Antibody variants against the phage tail tube protein GTA-gp10

The target was the phage tail tube protein GTA-gp10 from Comamonadaceae: MDHKNKNDDFEITPKLVFDLNLALYLDLVAALEGAGAITYRQMAARVLNISMDARADGEAGLSTVLEGVAKGFAGQSDGLSIELLKAARGLREDEAMGDIPMRPDLG

The starting Fv, whose residues carry the prefix H: or L: and are numbered sequentially along each chain, was: VH: EVQLVQSGAEVKKPGASVKVSCKASGYNFDLYITHWVRQAPGQGLEWIGGILPIDGRTVYRRKFQGRVTMTADTSTSTVYMELSSLRSEDTAVYYCARSEGGGILAVWGQGTLVTVSS VL: DVQVTQSPSSLSASVGDRVTITCRSSQSLQDIFGTNYLSWYLHKPGKAPQLLIYEASTRASGVPDRFSGSGSGTDFTLTISSLQPEDFATYYCMQGYSLPATFGQGTKVEIK

A model of the two together, with the target as the first chain:
């Protein structure tokens, strides 16, 4: 435990929570796809159906986020968090850390 | 080169059905909702419904529920809209449009005039 | 269903005029992220509608900068800063917040 300047530069923000959860979810999906349990096309279809339900229920923000996630599974260049999906695949193969946009500013 | 090309004009009698096609090119057809919008003479734009081609799920405006059927043929990248029990007030130009997400209709077909007259 | 209402229904203007069209929604079109699901279209007889503005204020690709959109929540405005001969058309707002998608009744912009 570091008592001097302990984590004053680190905040848990809504963006951090969103990015973290999306990254963990995408890693899980990638593992399932790699094991042959699902395909990315199947995931895109499932997510698009949830998006349509959200839109019908007046949850436009949720619907739009889900549309972006589905496009990412399909490899669309305009898919939400496509860079996180690419990084998750790369981390599994090469353990690369350079694509994460967070600045730890730990020092 | 994202394009939507629709079938040609149709003339129908009251009580008949019409089936309009919308062929997509230049994009991953399965992953975008295709919407249908019409404009009757002297009227504004009216949303009819939409279809998600990847699994054929549809949503129709309540006014058209029971008279409209939308289908997709993924092998030809074509959406069809069939409107049955036609009435004179169904005379309109029918457009297909691709959703860009968030309810945005950036790419439209050229339109198909359907005329219903006795 | 979410209703959107345009004003005016028609207007007459000269080339070079500043034109303002308003769109009011029966409920807020803004989501929890601050995105407004309101778009504007231009429509000429014999042609498909053309997207001008999406998310209330973002110009679509290829749309001249004389077109601008503003507003949030329930009240939205399309502005044409200096009307050109090709701008005489009917303009529609559309809400994409919830299904069914709904259009305003249109505003016809005519040459004076």

All structures and binding effects were computed estimates, which only experiment could confirm.

The first variant carried L:p.Ser98Thr, replacing a serine that only grazed target Arg55 and Gly58. Predicted binding improved, and this design became the baseline. The threonine hydrogen-bonded to the Arg55 backbone, perhaps because its branched side chain held the hydroxyl in a suitable orientation.

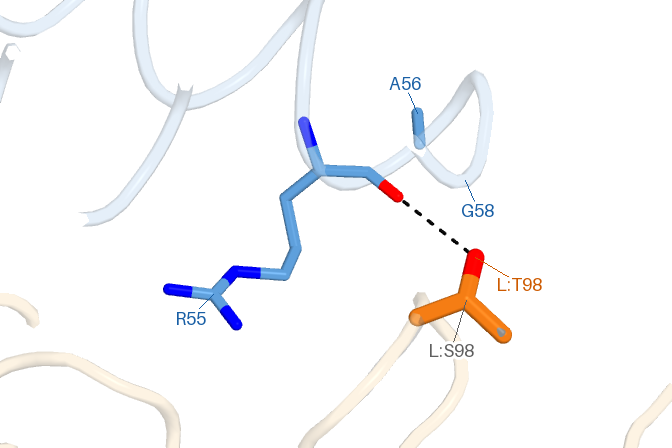
L:p.Ser98Thr beside target Arg55, Ala56 and Gly58, with the old side chain gray, the new one orange and target residues blue. Only one of the repeated predictions is pictured each time, with dashes for its possible hydrogen bonds; the text counts only contacts that most of the models share.

H:p.Arg57Tyr replaced an arginine that hydrogen-bonded to target Asn49, lay against Met52 and formed a salt bridge with Asp53. The complex was predicted to form more readily, and the swap was kept. Tyrosine packed against all three residues and hydrogen-bonded to Asp53, while the pose shifted and brought H:Val59 against Met52. A broad ring with a polar tip apparently suited this helical surface better than a flexible, charged chain.

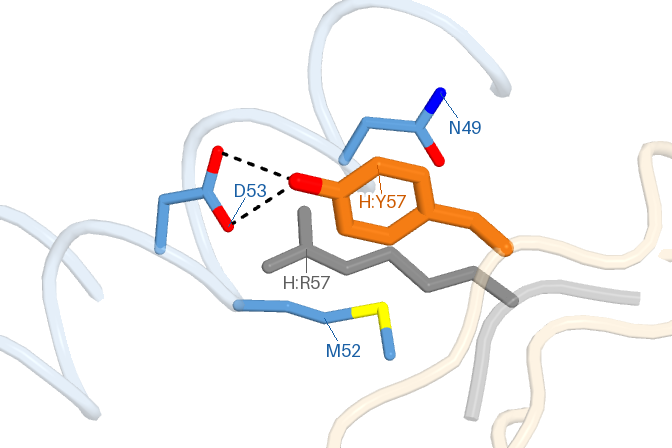
H:p.Arg57Tyr with target Asn49, Met52 and Asp53.

H:p.Tyr32Arg/H:p.Gly102His altered a tyrosine hydrogen-bonded to target Gln76 and a glycine whose backbone bonded to Glu67. The pair left a far weaker predicted binder and was dropped. No reliable pose emerged. Histidine may have crowded the close backbone approach that glycine allowed, but neither swap was tested alone.

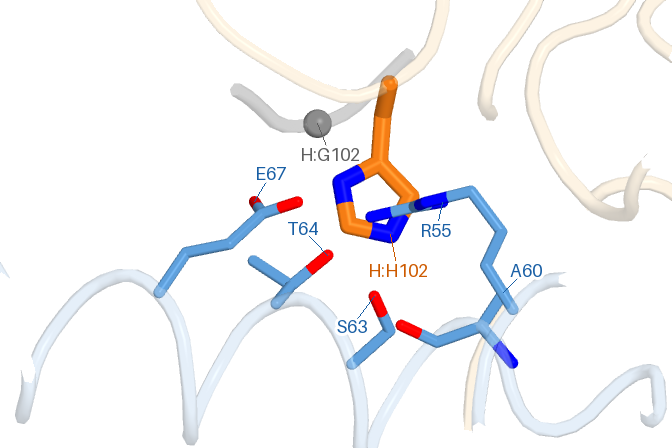
H:p.Gly102His laid onto the earlier pose, near target Ser63, Thr64 and Glu67.

H:p.Ser99Asp changed a serine with no lasting target contact. The variant was expected to bind less avidly and was set aside. Aspartate made no stable contact either, but packing elsewhere was rearranged, and H:Tyr57 no longer lay against target Asp53. The added charge may have acted indirectly.

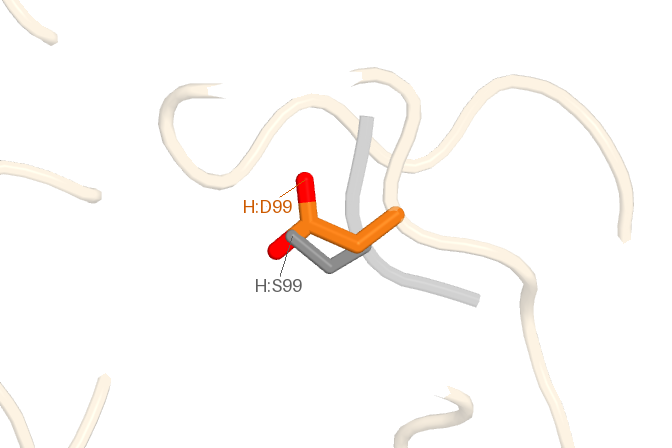
H:p.Ser99Asp, with no target residue close enough to be drawn.

H:p.Asn28Tyr replaced an asparagine that just brushed target Arg41. Predicted binding held steady, and the baseline stood. The tyrosine only skimmed target Gln76, suggesting a position too peripheral for a larger side chain to help.

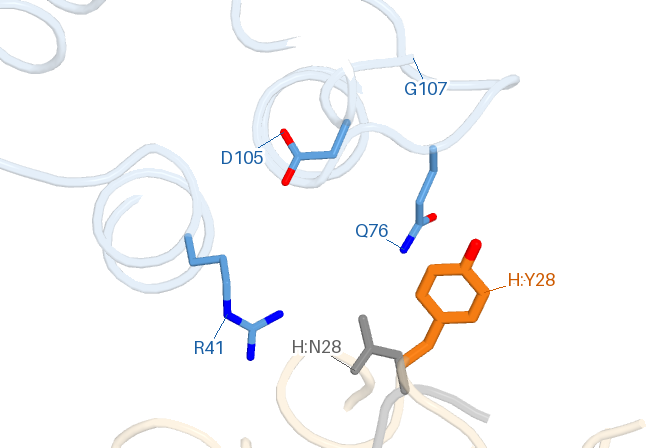
H:p.Asn28Tyr near target Arg41 and Gln76.

H:p.Tyr57Gln removed the ring that covered target Asn49, Met52 and Asp53. The modelled complex formed far less readily, so tyrosine stayed. Glutamine kept the hydrogen bond to Asp53 and still met Asn49 and Met52, but packing against Asp53 was lost, as were contacts elsewhere with Ala44 and Ala45. The hydrogen bond alone seemed insufficient.

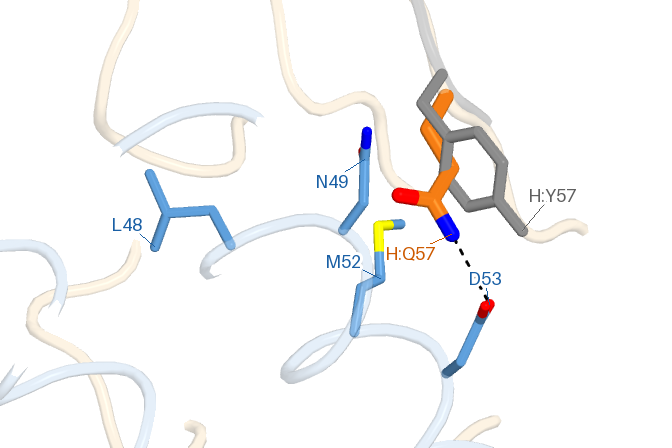
H:p.Tyr57Gln with target Leu48, Asn49, Met52 and Asp53.

H:p.Tyr57Leu exchanged the same tyrosine, including the hydroxyl available to target Asp53, for an aliphatic side chain. This gave a much weaker predicted binder, which was discarded. The complex could not be modelled with confidence. Together with arginine and glutamine, leucine suggested that the site favored a flat ring and a polar group in combination.

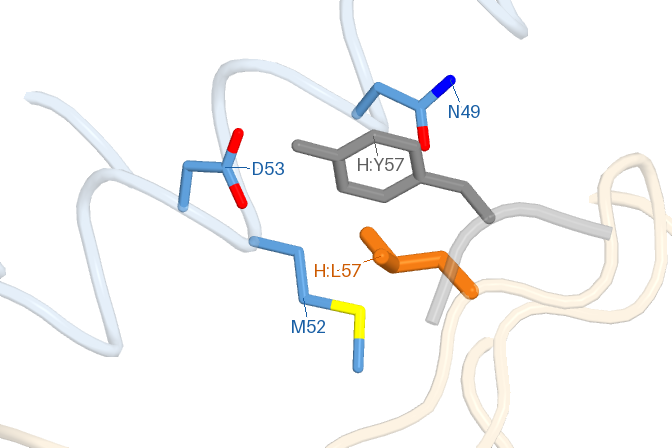
H:p.Tyr57Leu with target Asn49, Met52 and Asp53.

H:p.Tyr32Thr/L:p.Leu99Tyr replaced the tyrosine bonded to target Gln76 and a leucine that touched Arg55 and Ala56 and shared a backbone hydrogen bond with Arg55. The variant was expected to bind more avidly and became the baseline. H:Thr32 made no steady contact, whereas L:Tyr99 lacked the backbone bond but reached Met52 as well as Arg55 and Ala56. Wider coverage by the ring was a plausible cause, although the two swaps were not separated.

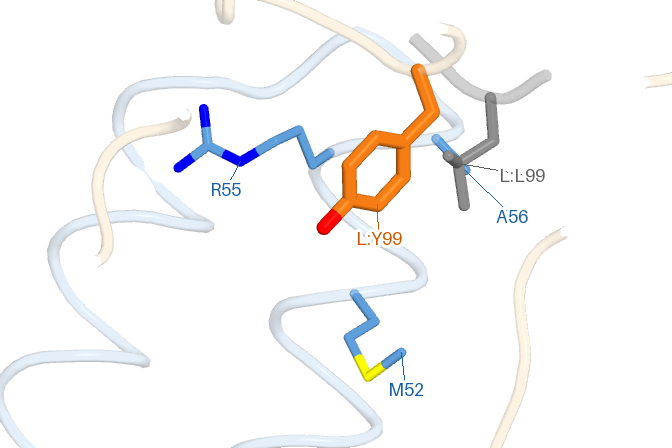
L:p.Leu99Tyr with target Met52, Arg55 and Ala56.

H:p.Leu52Glu/L:p.Gly34Val changed a leucine resting on target Leu48 and a glycine with no stable contact. Predicted binding weakened, and neither swap was kept. Glutamate touched target Ala45 and Leu48, valine found no partner, and H:Leu31 lost its contact with Leu48. A charge on this nonpolar patch may have been costly, though valine could also have strained its loop.

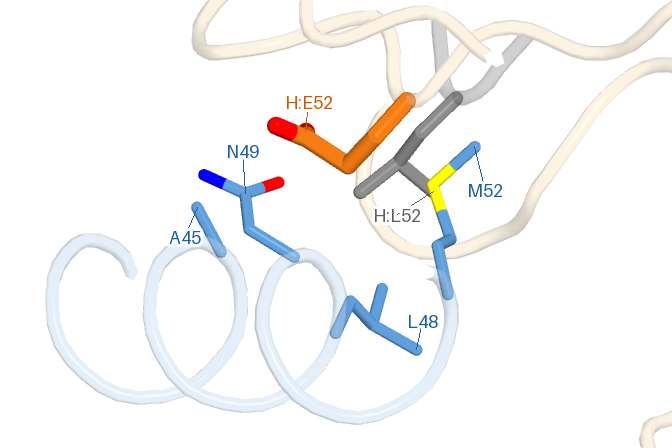
H:p.Leu52Glu with target Ala45, Leu48, Asn49 and Met52.

L:p.Tyr54Phe/L:p.Tyr97Phe removed the hydroxyls from a framework tyrosine without steady target contact and a loop tyrosine lying on target Ala60. The modelled complex formed about as readily, leaving the baseline unchanged. L:Phe97 packed against Gly58 and Ala60, so the ring appeared sufficient there.

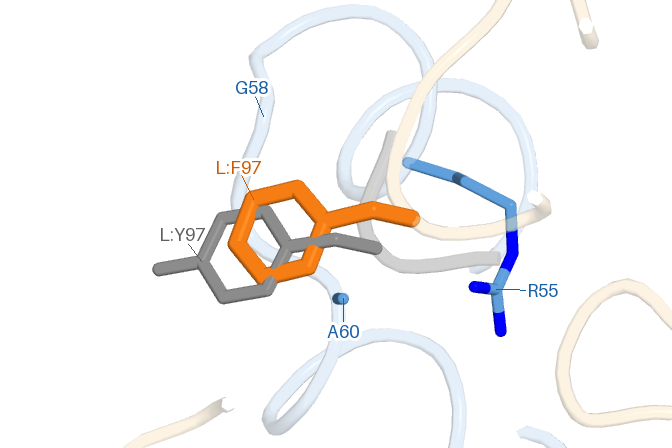
L:p.Tyr97Phe with target Arg55, Gly58 and Ala60.

H:p.Asp55Gln replaced an aspartate hydrogen-bonded to target Asn49. The swap left a weaker predicted binder and was not adopted. Glutamine preserved the bond, but among other shifts H:Tyr57 lost its packing against Asp53 and H:Val59 lost Met52. The longer, neutral side chain may have unsettled its neighbors.

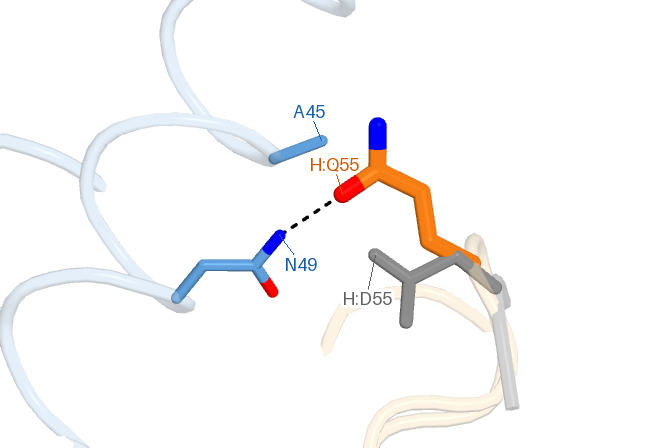
H:p.Asp55Gln with target Ala45 and Asn49.

H:p.Val59Ile enlarged a valine in contact with target Met52. The variant was expected to bind much as before, and valine was retained. Isoleucine met the same methionine, its extra carbon apparently adding little.

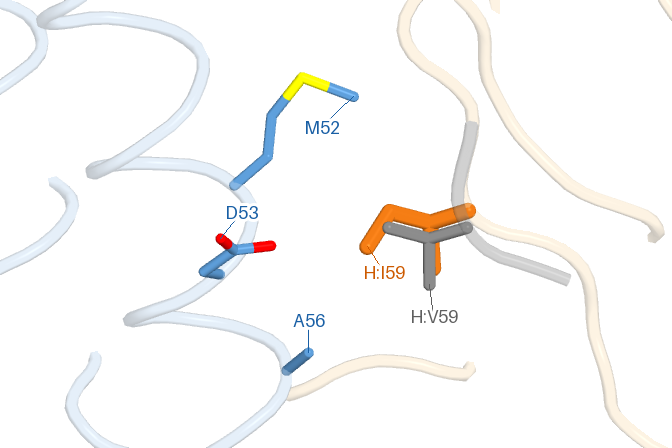
H:p.Val59Ile with target Met52, Asp53 and Ala56.

H:p.Ile33Leu/L:p.Ala101Leu altered an isoleucine that also lay on target Met52 and an alanine with no lasting contact. Computed binding held steady, and the baseline remained. H:Leu33 still touched Met52, and L:Leu101 did not engage the target. Elsewhere, L:Tyr97 gained Gly58 while H:Val59 lost Met52, changes that may have offset each other.

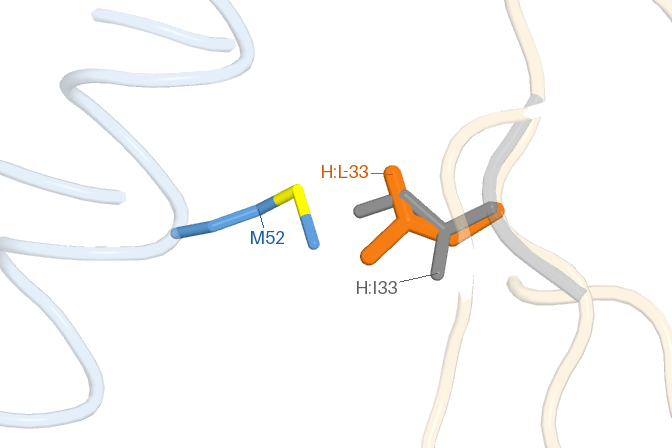
H:p.Ile33Leu with target Met52.

L:p.Tyr54Phe/L:p.Glu55Leu changed adjacent residues, neither in steady contact with the target. The complex was predicted to form about as readily, and the pair was not carried forward. Both new side chains remained unengaged, which probably explained the result, although H:Asn28 and H:Glu100 picked up contacts with target Gln76 and Lys71, respectively.

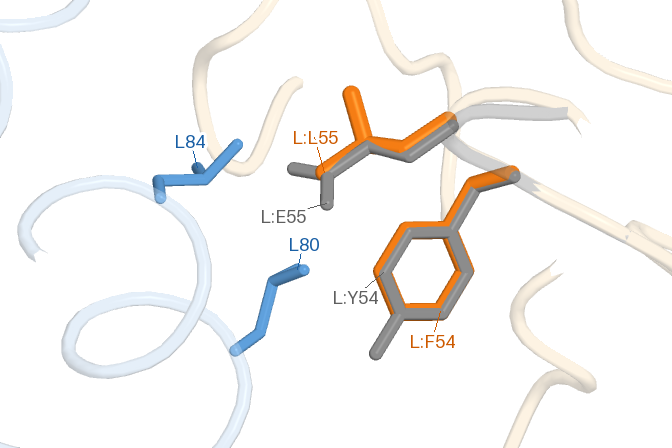
L:p.Tyr54Phe/L:p.Glu55Leu with target Leu80 and Leu84.

H:p.Thr34Tyr replaced a threonine that had no stable partner on the target. This left an about equally good predicted binder, so the baseline stood. Tyrosine found no partner either, suggesting that the position faced away from the interface.

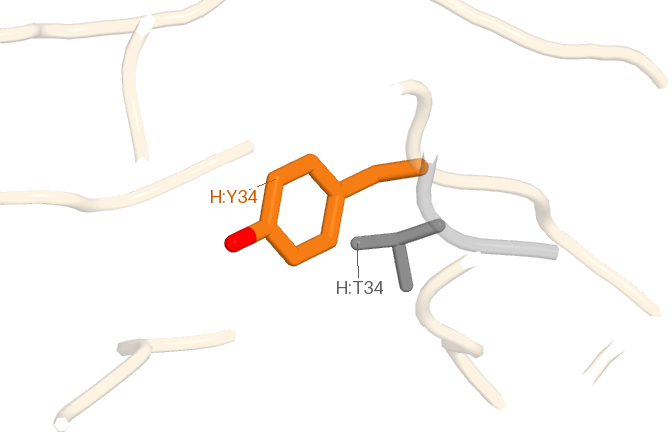
H:p.Thr34Tyr, with no target residue close enough to be drawn.

H:p.Leu52Asp/H:p.Asp55Phe replaced both the leucine on target Leu48 and the aspartate bonded to Asn49. The variant was expected to bind far less avidly and was rejected. H:Asp52 sat against Leu48, while H:Phe55 lay on Ala45 and Arg46 without the Asn49 bond. A carboxylate on a nonpolar surface and a bulky residue at a short polar site could both have contributed, consistent with the earlier swaps at these positions.

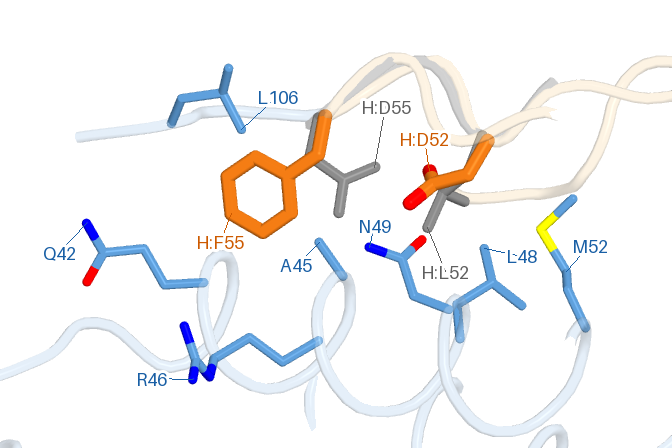
H:p.Leu52Asp/H:p.Asp55Phe with target Ala45, Arg46, Leu48 and Asn49.

The best design overall carried H:p.Tyr32Thr/H:p.Arg57Tyr/L:p.Ser98Thr/L:p.Leu99Tyr and was predicted to bind far better than the start, with a confidently modelled interface. Its sequence was: VH: EVQLVQSGAEVKKPGASVKVSCKASGYNFDLTITHWVRQAPGQGLEWIGGILPIDGYTVYRRKFQGRVTMTADTSTSTVYMELSSLRSEDTAVYYCARSEGGGILAVWGQGTLVTVSS VL: DVQVTQSPSSLSASVGDRVTITCRSSQSLQDIFGTNYLSWYLHKPGKAPQLLIYEASTRASGVPDRFSGSGSGTDFTLTISSLQPEDFATYYCMQGYTYPATFGQGTKVEIK

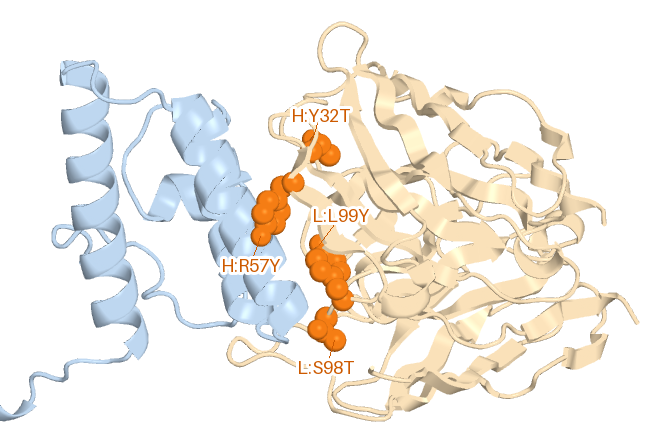
The whole final complex, with the target pale blue, the binder pale orange and side chains that differ from the start as orange spheres.

The predictions favored a binder that surrounded target Leu48 and Met52 with nonpolar side chains, supplied by H:Leu31, H:Ile33, H:Leu52 and H:Val59. The clearest preferences were for H:Tyr57, spanning Asn49, Met52 and Asp53, the short H:Asp55 bonded to Asn49, and L:Thr98 bonded to the backbone of Arg55 and Gly58. The aromatic L:Tyr99 was favored in company with H:Thr32. Around this core, H:Asp30 formed a salt bridge with Arg41, the H:Gly102 backbone bonded to Glu67, and the rings of L:Phe33, L:Tyr37 and L:Tyr97 covered Ala60, Gly61, Thr64 and Val65.

The predictions disfavored replacing H:Tyr57 with the nonaromatic residues tried, lengthening H:Asp55 and putting aspartate in place of H:Ser99. On the evidence of paired swaps only, they also argued against acids in place of H:Leu52 and against combining H:Arg32 with H:His102. Conservative nonpolar exchanges around Met52, and most swaps outside the contact surface, made little predicted difference.